Interface mutations in a minibinder against a RimJ/RimL family N-acetyltransferase

The binder covered a patch of strands and loops on a RimJ/RimL family protein N-acetyltransferase from Rhodobacterales. This surface combined histidines, prolines and hydrophobic side chains with charged groups of both signs. Binding was never measured, and all structures and effects described here came from computational prediction.

Target sequence: MTQEISVIDFRALTEKQFAALRTLKVSDRQEVLGKSFLESIEDWESEPKDRVLGLCFVIEEMPVGLTLFRKHSPPLDHKVSIHGLKIAIPWQGRGYGHQAFLLAFRYLKSEWPEARILTLAVDAENSPAIAIYRAIGMSDSGPAFEGPNGKEHHMEMRLEN

Starting binder, 63 residues: GYSEFFDEQRRFVAENLGPELLPYLEALIEEMGEERLAEIPAGMFPSDFRRYVMAFVERKRAE

Here is the predicted structure of the unmutated complex.
Amino acid sequence: MTQEISVIDFRALTEKQFAALRTLKVSDRQEVLGKSFLESIEDWESEPKDRVLGLCFVIEEMPVGLTLFRKHSPPLDHKVSIHGLKIAIPWQGRGYGHQAFLLAFRYLKSEWPEARILTLAVDAENSPAIAIYRAIGMSDSGPAFEGPNGKEHHMEMRLEN
Amino acid sequence: GYSEFFDEQRRFVAENLGPELLPYLEALIEEMGEERLAEIPAGMFPSDFRRYVMAFVERKRAE
């Protein structure tokens, strides 16, 4: 099996692939900070499909992770937020999270070329994730604020051609 | 612009969380500031916004 990761839009997943995606797990702590796979899928199911992208990461066509993009509500709809980026436990710690973000970023630019700013929120105590986002070019968009799990950083980066 | 956004959020709170929580939403807007609150929830899924408002309500009730 190669270690090459690729991305498939939820709308293009086979029934078998979608069923496998629903079985994927992250740790209990990771679910508190970033939701479970099932919770992320429910968020995608709850929105009009022209306002949300669901992306499944695969190795040899087998699902290993997901993320979502959501357009901000008007009048801020030039912004897109990334949510729930996660890699299932058996594939964690191998650099797939960084690779997945880059694949998702490329897919976003192709699918929603009108998007101008990528945003995210991340718990301030999630230092590993924050380090990855900074390395990719995101910066804080304002002071930290109190979220449901404690202080959160809001980060953004411009989207260029 | 923002006034329509906040009217939509007031409607969401009244319909999904209970109209008795509207004073808490107004306090949240005042505490965070309209610009910051509009920008942050604009990117949230409704499930995230619900959790965000309820966490604020719980903090205020504990004070």

In the starting model, the binder's third helix and the following loop lay against target Arg70, His72, Ser73 and His83, while its fourth helix reached target Lys35 and the loop from Phe145 to Pro148. Each variant was built on, and compared with, the current lead, initially this starting design.

The first variant combined A55D and R59Q in the fourth helix, where binder Ala55 had rested on target Pro148 and binder Arg59 on target Glu146. The pair was expected to reduce affinity greatly. Asp55 only grazed the proline, and Gln59 made no lasting contact. A carboxylate probably suited the nonpolar proline ring less well than a methyl group, although the two mutations were not separated.

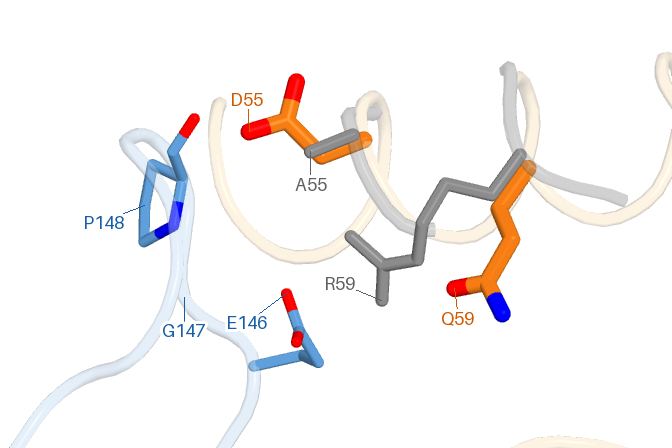
A55D and R59Q near target Glu146, Gly147 and Pro148, with old side chains in gray, new ones in orange and target residues in blue. These views use one predicted model apiece and draw its polar contacts as dashes; only those that persist from model to model count as bonds in the text.

S47N and R51E altered the same helix. Binder Ser47 had hydrogen-bonded to target Lys35 and Asp43, whereas binder Arg51 only brushed target Val32, Lys35, Pro148 and Asn149. Predicted affinity fell sharply. The binder could no longer be placed reliably, so its new contacts were unknown. Asparagine may have been too large for the serine's bonding geometry, or the charge reversal may have been disruptive.

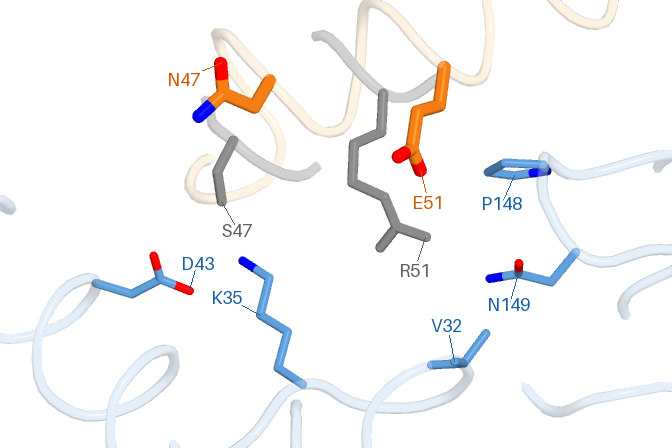
S47N and R51E with target Val32, Lys35, Asp43, Pro148 and Asn149.

Next came R36G and F45T. Binder Arg36 had lain against target Pro143 and hydrogen-bonded to its backbone. Binder Phe45, in the loop, had nestled among target Asp43, Glu47, Val52, Leu68, Arg70 and His83. A large reduction in affinity was expected, and no dependable binding orientation emerged. Threonine probably could not fill the space of the aromatic ring, while glycine removed the arginine side chain and may have loosened the third helix.

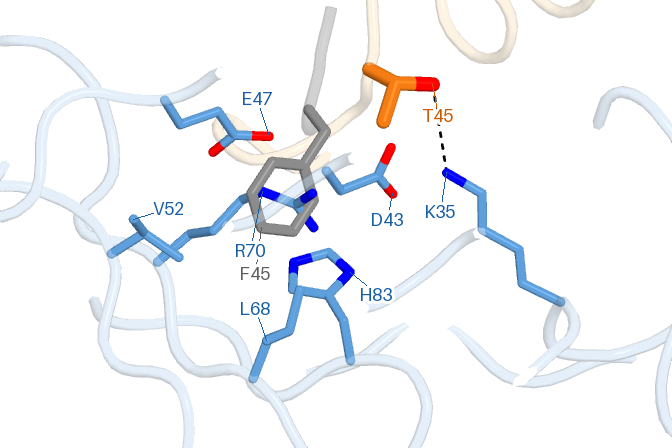
F45T among target Asp43, Glu47, Val52, Leu68, Arg70 and His83.

G1I was paired with I40L. Binder Gly1 had scarcely reached target Pro75, and binder Ile40 had packed against target Phe145 and His154. This variant was expected to reduce affinity. Ile1 found no stable partner, and Leu40 kept Phe145 but lost His154. Binder Arg51 also came near the like-charged target Lys35. The altered branching at position 40 may have spoiled the fit despite the unchanged size.

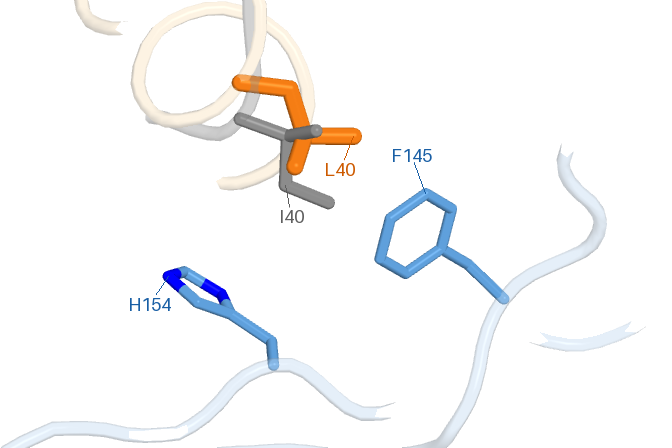
I40L beside target Phe145 and His154.

F45R and R51M replaced the binder's ring in the pocket lined by target Val52 and Leu68, along with the arginine that skimmed target Lys35 and Pro148. Modelled affinity dropped steeply. The position of the binder again became uncertain. A plausible cause was the introduction of a positive charge into a partly hydrophobic site that already contained target Arg70.

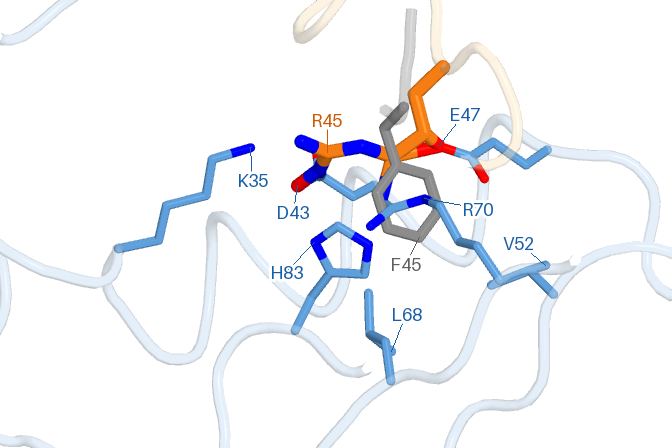
F45R with target Asp43, Glu47, Val52, Leu68, Arg70 and His83.

In the variant carrying Y2R and E39Q, the original binder Tyr2 had lightly touched target Pro75 and Leu76, and binder Glu39 had packed on Leu76. The mutations were expected to lower affinity. Arg2 made no persistent contact, while Gln39 stayed on Leu76. Binder Phe5 left target Ser73, and new packing by binder Arg51 and Tyr52 evidently did not compensate. Both mutations added net positive charge, which may have been unwelcome near target Lys79.

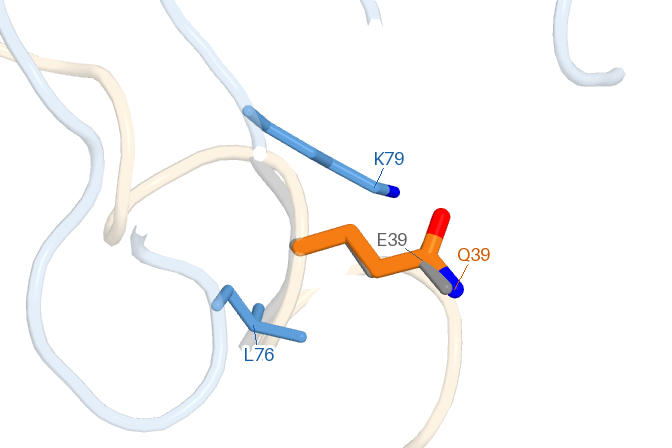
E39Q near target Leu76 and Lys79.

Q9K and A42S followed. Binder Gln9 had no regular target partner. Binder Ala42 had packed on target His72 and Leu76, with backbone hydrogen bonds to target Arg70 and Ser73. Together the mutations were expected to enhance affinity, and the variant became the current lead. Ser42 kept the backbone bonds and the packing on His72 and added a hydrogen bond to that histidine, though it gave up Leu76. Binder Arg36 stopped packing on target Pro143. Because Lys9 stayed clear of the target, the small hydroxyl was the likelier source of the gain, but it was not tested alone.

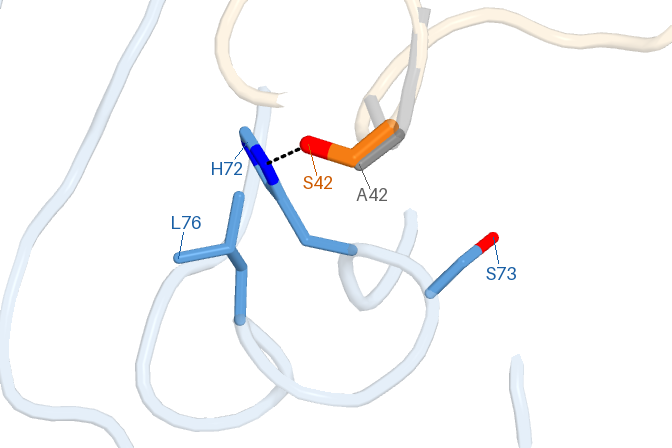
A42S beside target His72, Ser73 and Leu76.

I40T and F45Q were made on this new lead, in which binder Ile40 lay on target Phe145 and binder Phe45 still filled its pocket. The expected effect was a large loss of affinity. Thr40 retained its contact. Gln45 hydrogen-bonded to target Lys35 and touched target Asp43, Arg70 and His83, but no longer reached Glu47, Val52 or Leu68. A salt bridge present in the lead, from binder Glu39 to target Lys79, also disappeared. New polar bonding apparently could not replace hydrophobic packing.

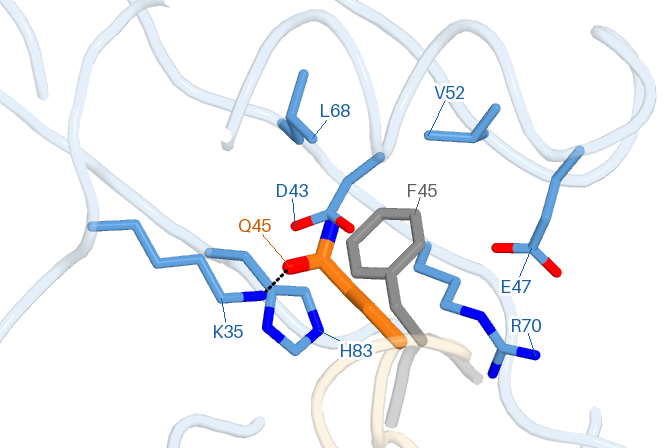
F45Q with target Lys35, Asp43, Val52, Leu68, Arg70 and His83.

F5W and R59I changed binder residues that had rested on target Ser73 and Glu146, respectively. Affinity was expected to decline. Trp5 remained on the serine without gaining partners, Ile59 lost the glutamate, and the bridge from binder Glu39 to target Lys79 broke. The larger ring may have displaced its neighbors, though the contacts did not establish which mutation was responsible.

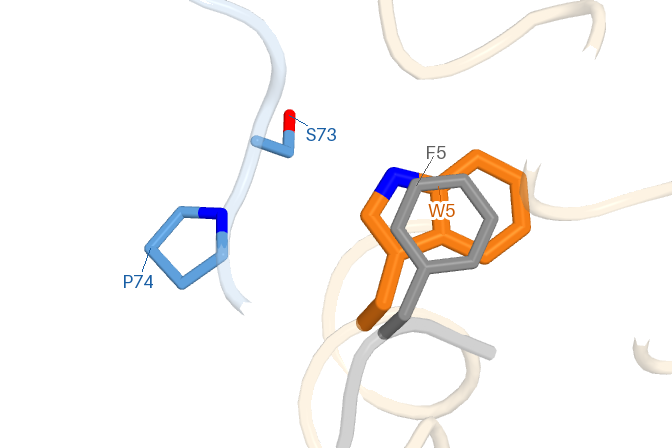
F5W next to target Ser73 and Pro74.

G1R was tried with R51K. In the current lead, binder Gly1 grazed target Pro75 and binder Arg51 packed on target Pro148. Affinity was expected to stay essentially unchanged, and the lead was retained. Arg1 was as peripheral as the glycine, and Lys51 preserved the proline contact, presumably because lysine also offers a long aliphatic stem and a positive tip.

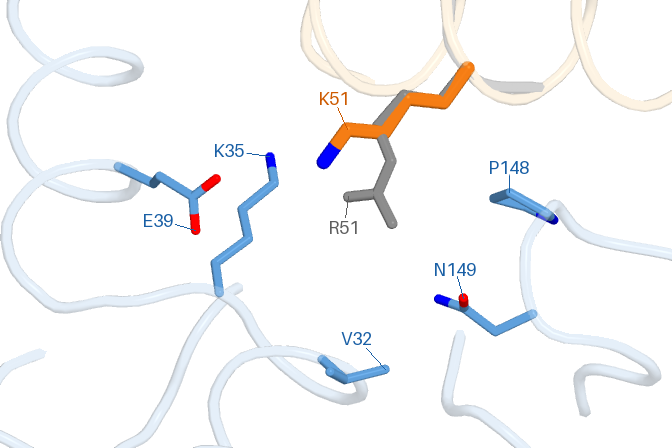
R51K with target Val32, Lys35, Pro148 and Asn149.

I40K and Y52R exchanged two binder residues that both packed against target Phe145. This combination was expected to reduce affinity substantially. Lys40 left the ring for target Ser141 and His154, hydrogen-bonding to the serine. Arg52 stayed on Phe145 and formed a salt bridge with target Glu152. Meanwhile, binder Arg36 and Arg59 lost their holds on target Pro143 and Glu146. The phenylalanine seemed to prefer uncharged neighbors, even when charged ones found partners nearby.

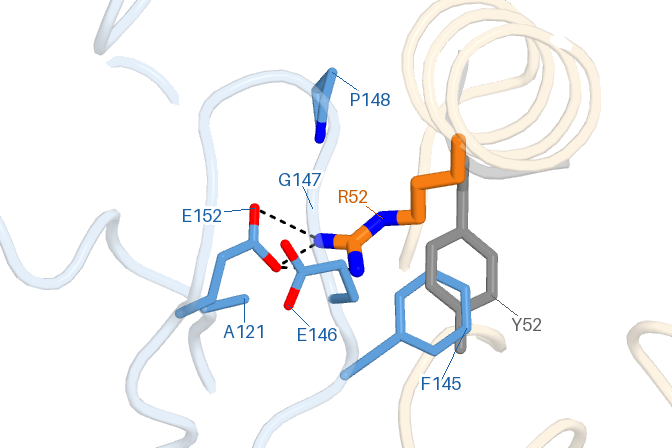
Y52R with target Phe145, Gly147, Pro148 and Glu152.

E39D shortened the binder side chain that bridged to target Lys79, and the accompanying R59Q replaced the arginine on target Glu146. No appreciable change in affinity was expected, so neither was carried forward. Asp39 kept the bridge, although it sat near the like-charged target Glu156, and Gln59 made only slight contact with Glu146. Either acid thus appeared adequate at position 39. The tolerance of R59Q also pointed to A55D as the main liability in the first variant, though the backgrounds differed.

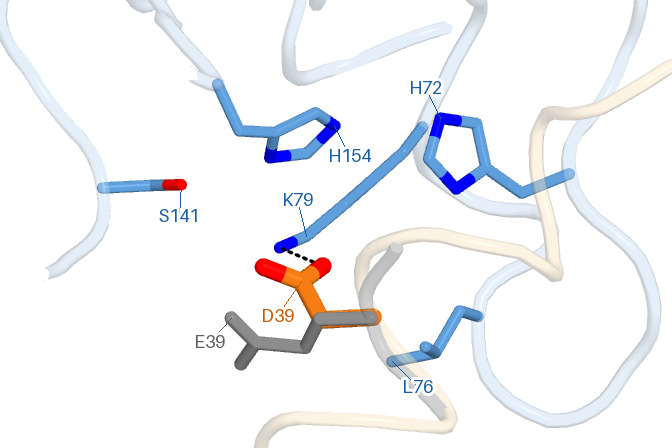
E39D near target His72, Leu76, Lys79 and His154.

Another variant joined F45H, at the binder's pocket-filling ring, with D48Y. Binder Asp48 had formed a salt bridge with target Lys35 while lying close to target Asp43. The model indicated a severe loss of affinity. His45 touched only target Asp43 and Glu47, and Tyr48 turned to target Pro148 and Glu152. Binder Ser42 and Met44 lost their backbone bonds to target Arg70, and binder Ser47 its bond to Lys35. A smaller, polar ring and the missing acid probably unseated the loop.

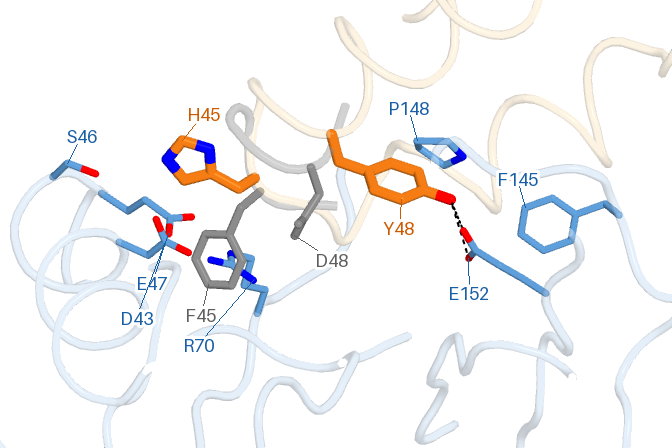
F45H and D48Y with target Asp43, Glu47, Arg70, Pro148 and Glu152.

L25F and P41V lay in the binder's second and third helices, where neither original residue had consistently touched the target. They were expected to enhance affinity greatly, and this variant became the current lead. The new side chains made no steady target contact either. However, binder Arg36 gained a hydrogen bond to target Ser141 and binder Glu39 a backbone bond to target His154, while binder Arg51 left target Pro148. The effect was presumably indirect: phenylalanine may have improved internal packing, or removing proline may have let the third helix settle differently.

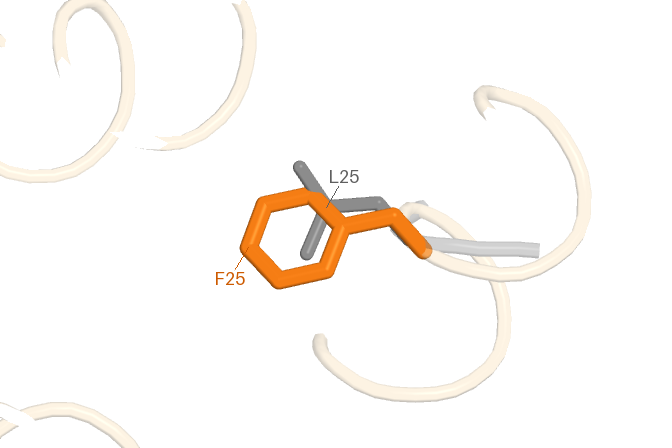
L25F, with no target residue close enough to be drawn.

F45K and R59M were then introduced, replacing the binder's contacts with the Val52 and Leu68 pocket and with Glu146 on the target. Affinity was expected to fall markedly. Lys45 formed a salt bridge with target Asp43 but approached target Lys35 and abandoned the hydrophobic residues. Met59 had no stable partner, and the newly gained bonds to target Ser141 and His154 vanished. As with glutamine and histidine, a polar side chain at position 45 seemed to favor the pocket's rim over its interior.

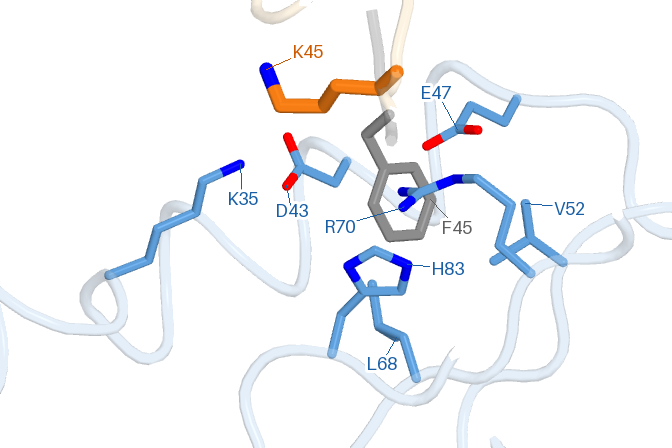
F45K with target Lys35, Asp43, Val52, Leu68, Arg70 and His83.

M32F was combined with S42V. Binder Met32 had just brushed target Phe145, and binder Ser42 had hydrogen-bonded to target Arg70, His72 and Ser73. Lower affinity was expected. Phe32 made no sustained contact. Val42 packed on target His72 and Leu76 and kept the backbone bond to Arg70, but lost the bonds to His72 and Ser73. The link from binder Arg36 to target Ser141 and the bridge to target Lys79 also went. Valine, branched and lacking a hydroxyl, probably fitted this polar site poorly.

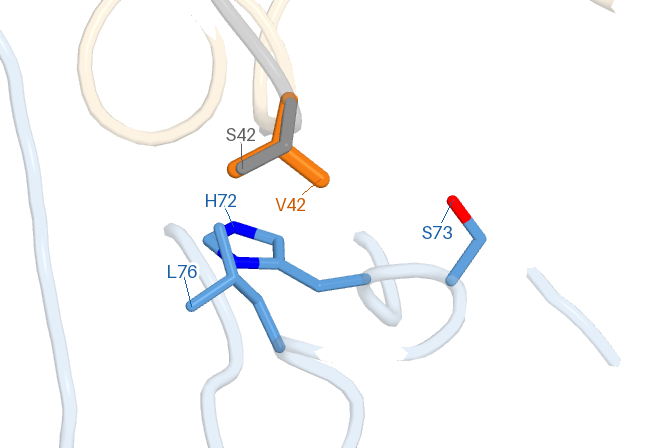
S42V beside target His72, Ser73 and Leu76.

The best design overall carried Q9K, L25F, P41V and A42S. It had a confidently modelled interface and was expected to bind much more tightly than the starting design.

Final binder: GYSEFFDEKRRFVAENLGPELLPYFEALIEEMGEERLAEIVSGMFPSDFRRYVMAFVERKRAE

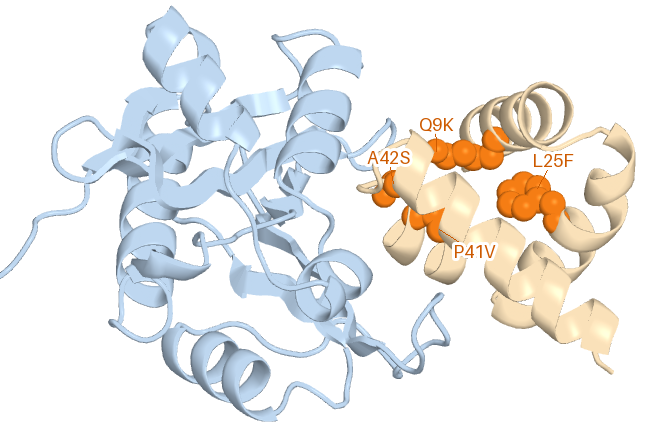
The final complex, with the target in pale blue, the binder in pale orange and side chains that differ from the start as orange spheres.

Overall, the predictions favored a large hydrophobic ring at binder position 45, packed against target Val52, Leu68, Arg70 and His83. Every variant with a polar or charged replacement fared much worse, although each also carried a second mutation. The preceding binder residues, Ser42, Gly43 and Met44, supplied backbone hydrogen bonds around target Arg70, Ser73 and His83, and position 42 appeared to suit a small hydroxyl able to reach target His72.

Around this center, the models favored binder Ile40 and Tyr52 on target Phe145, a small nonpolar residue at position 55 on target Pro148, and an acid at position 39 for target Lys79. The best design also kept binder Ser47 and Asp48 at target Lys35 and binder Arg36 at target Ser141 and Pro143. Binder positions 1, 51 and 59 tolerated some substitutions, and the pair Phe25 and Val41 appeared to help without touching the target. The predictions chiefly argued against trading hydrophobic packing for charged or polar contacts, even where a new salt bridge formed.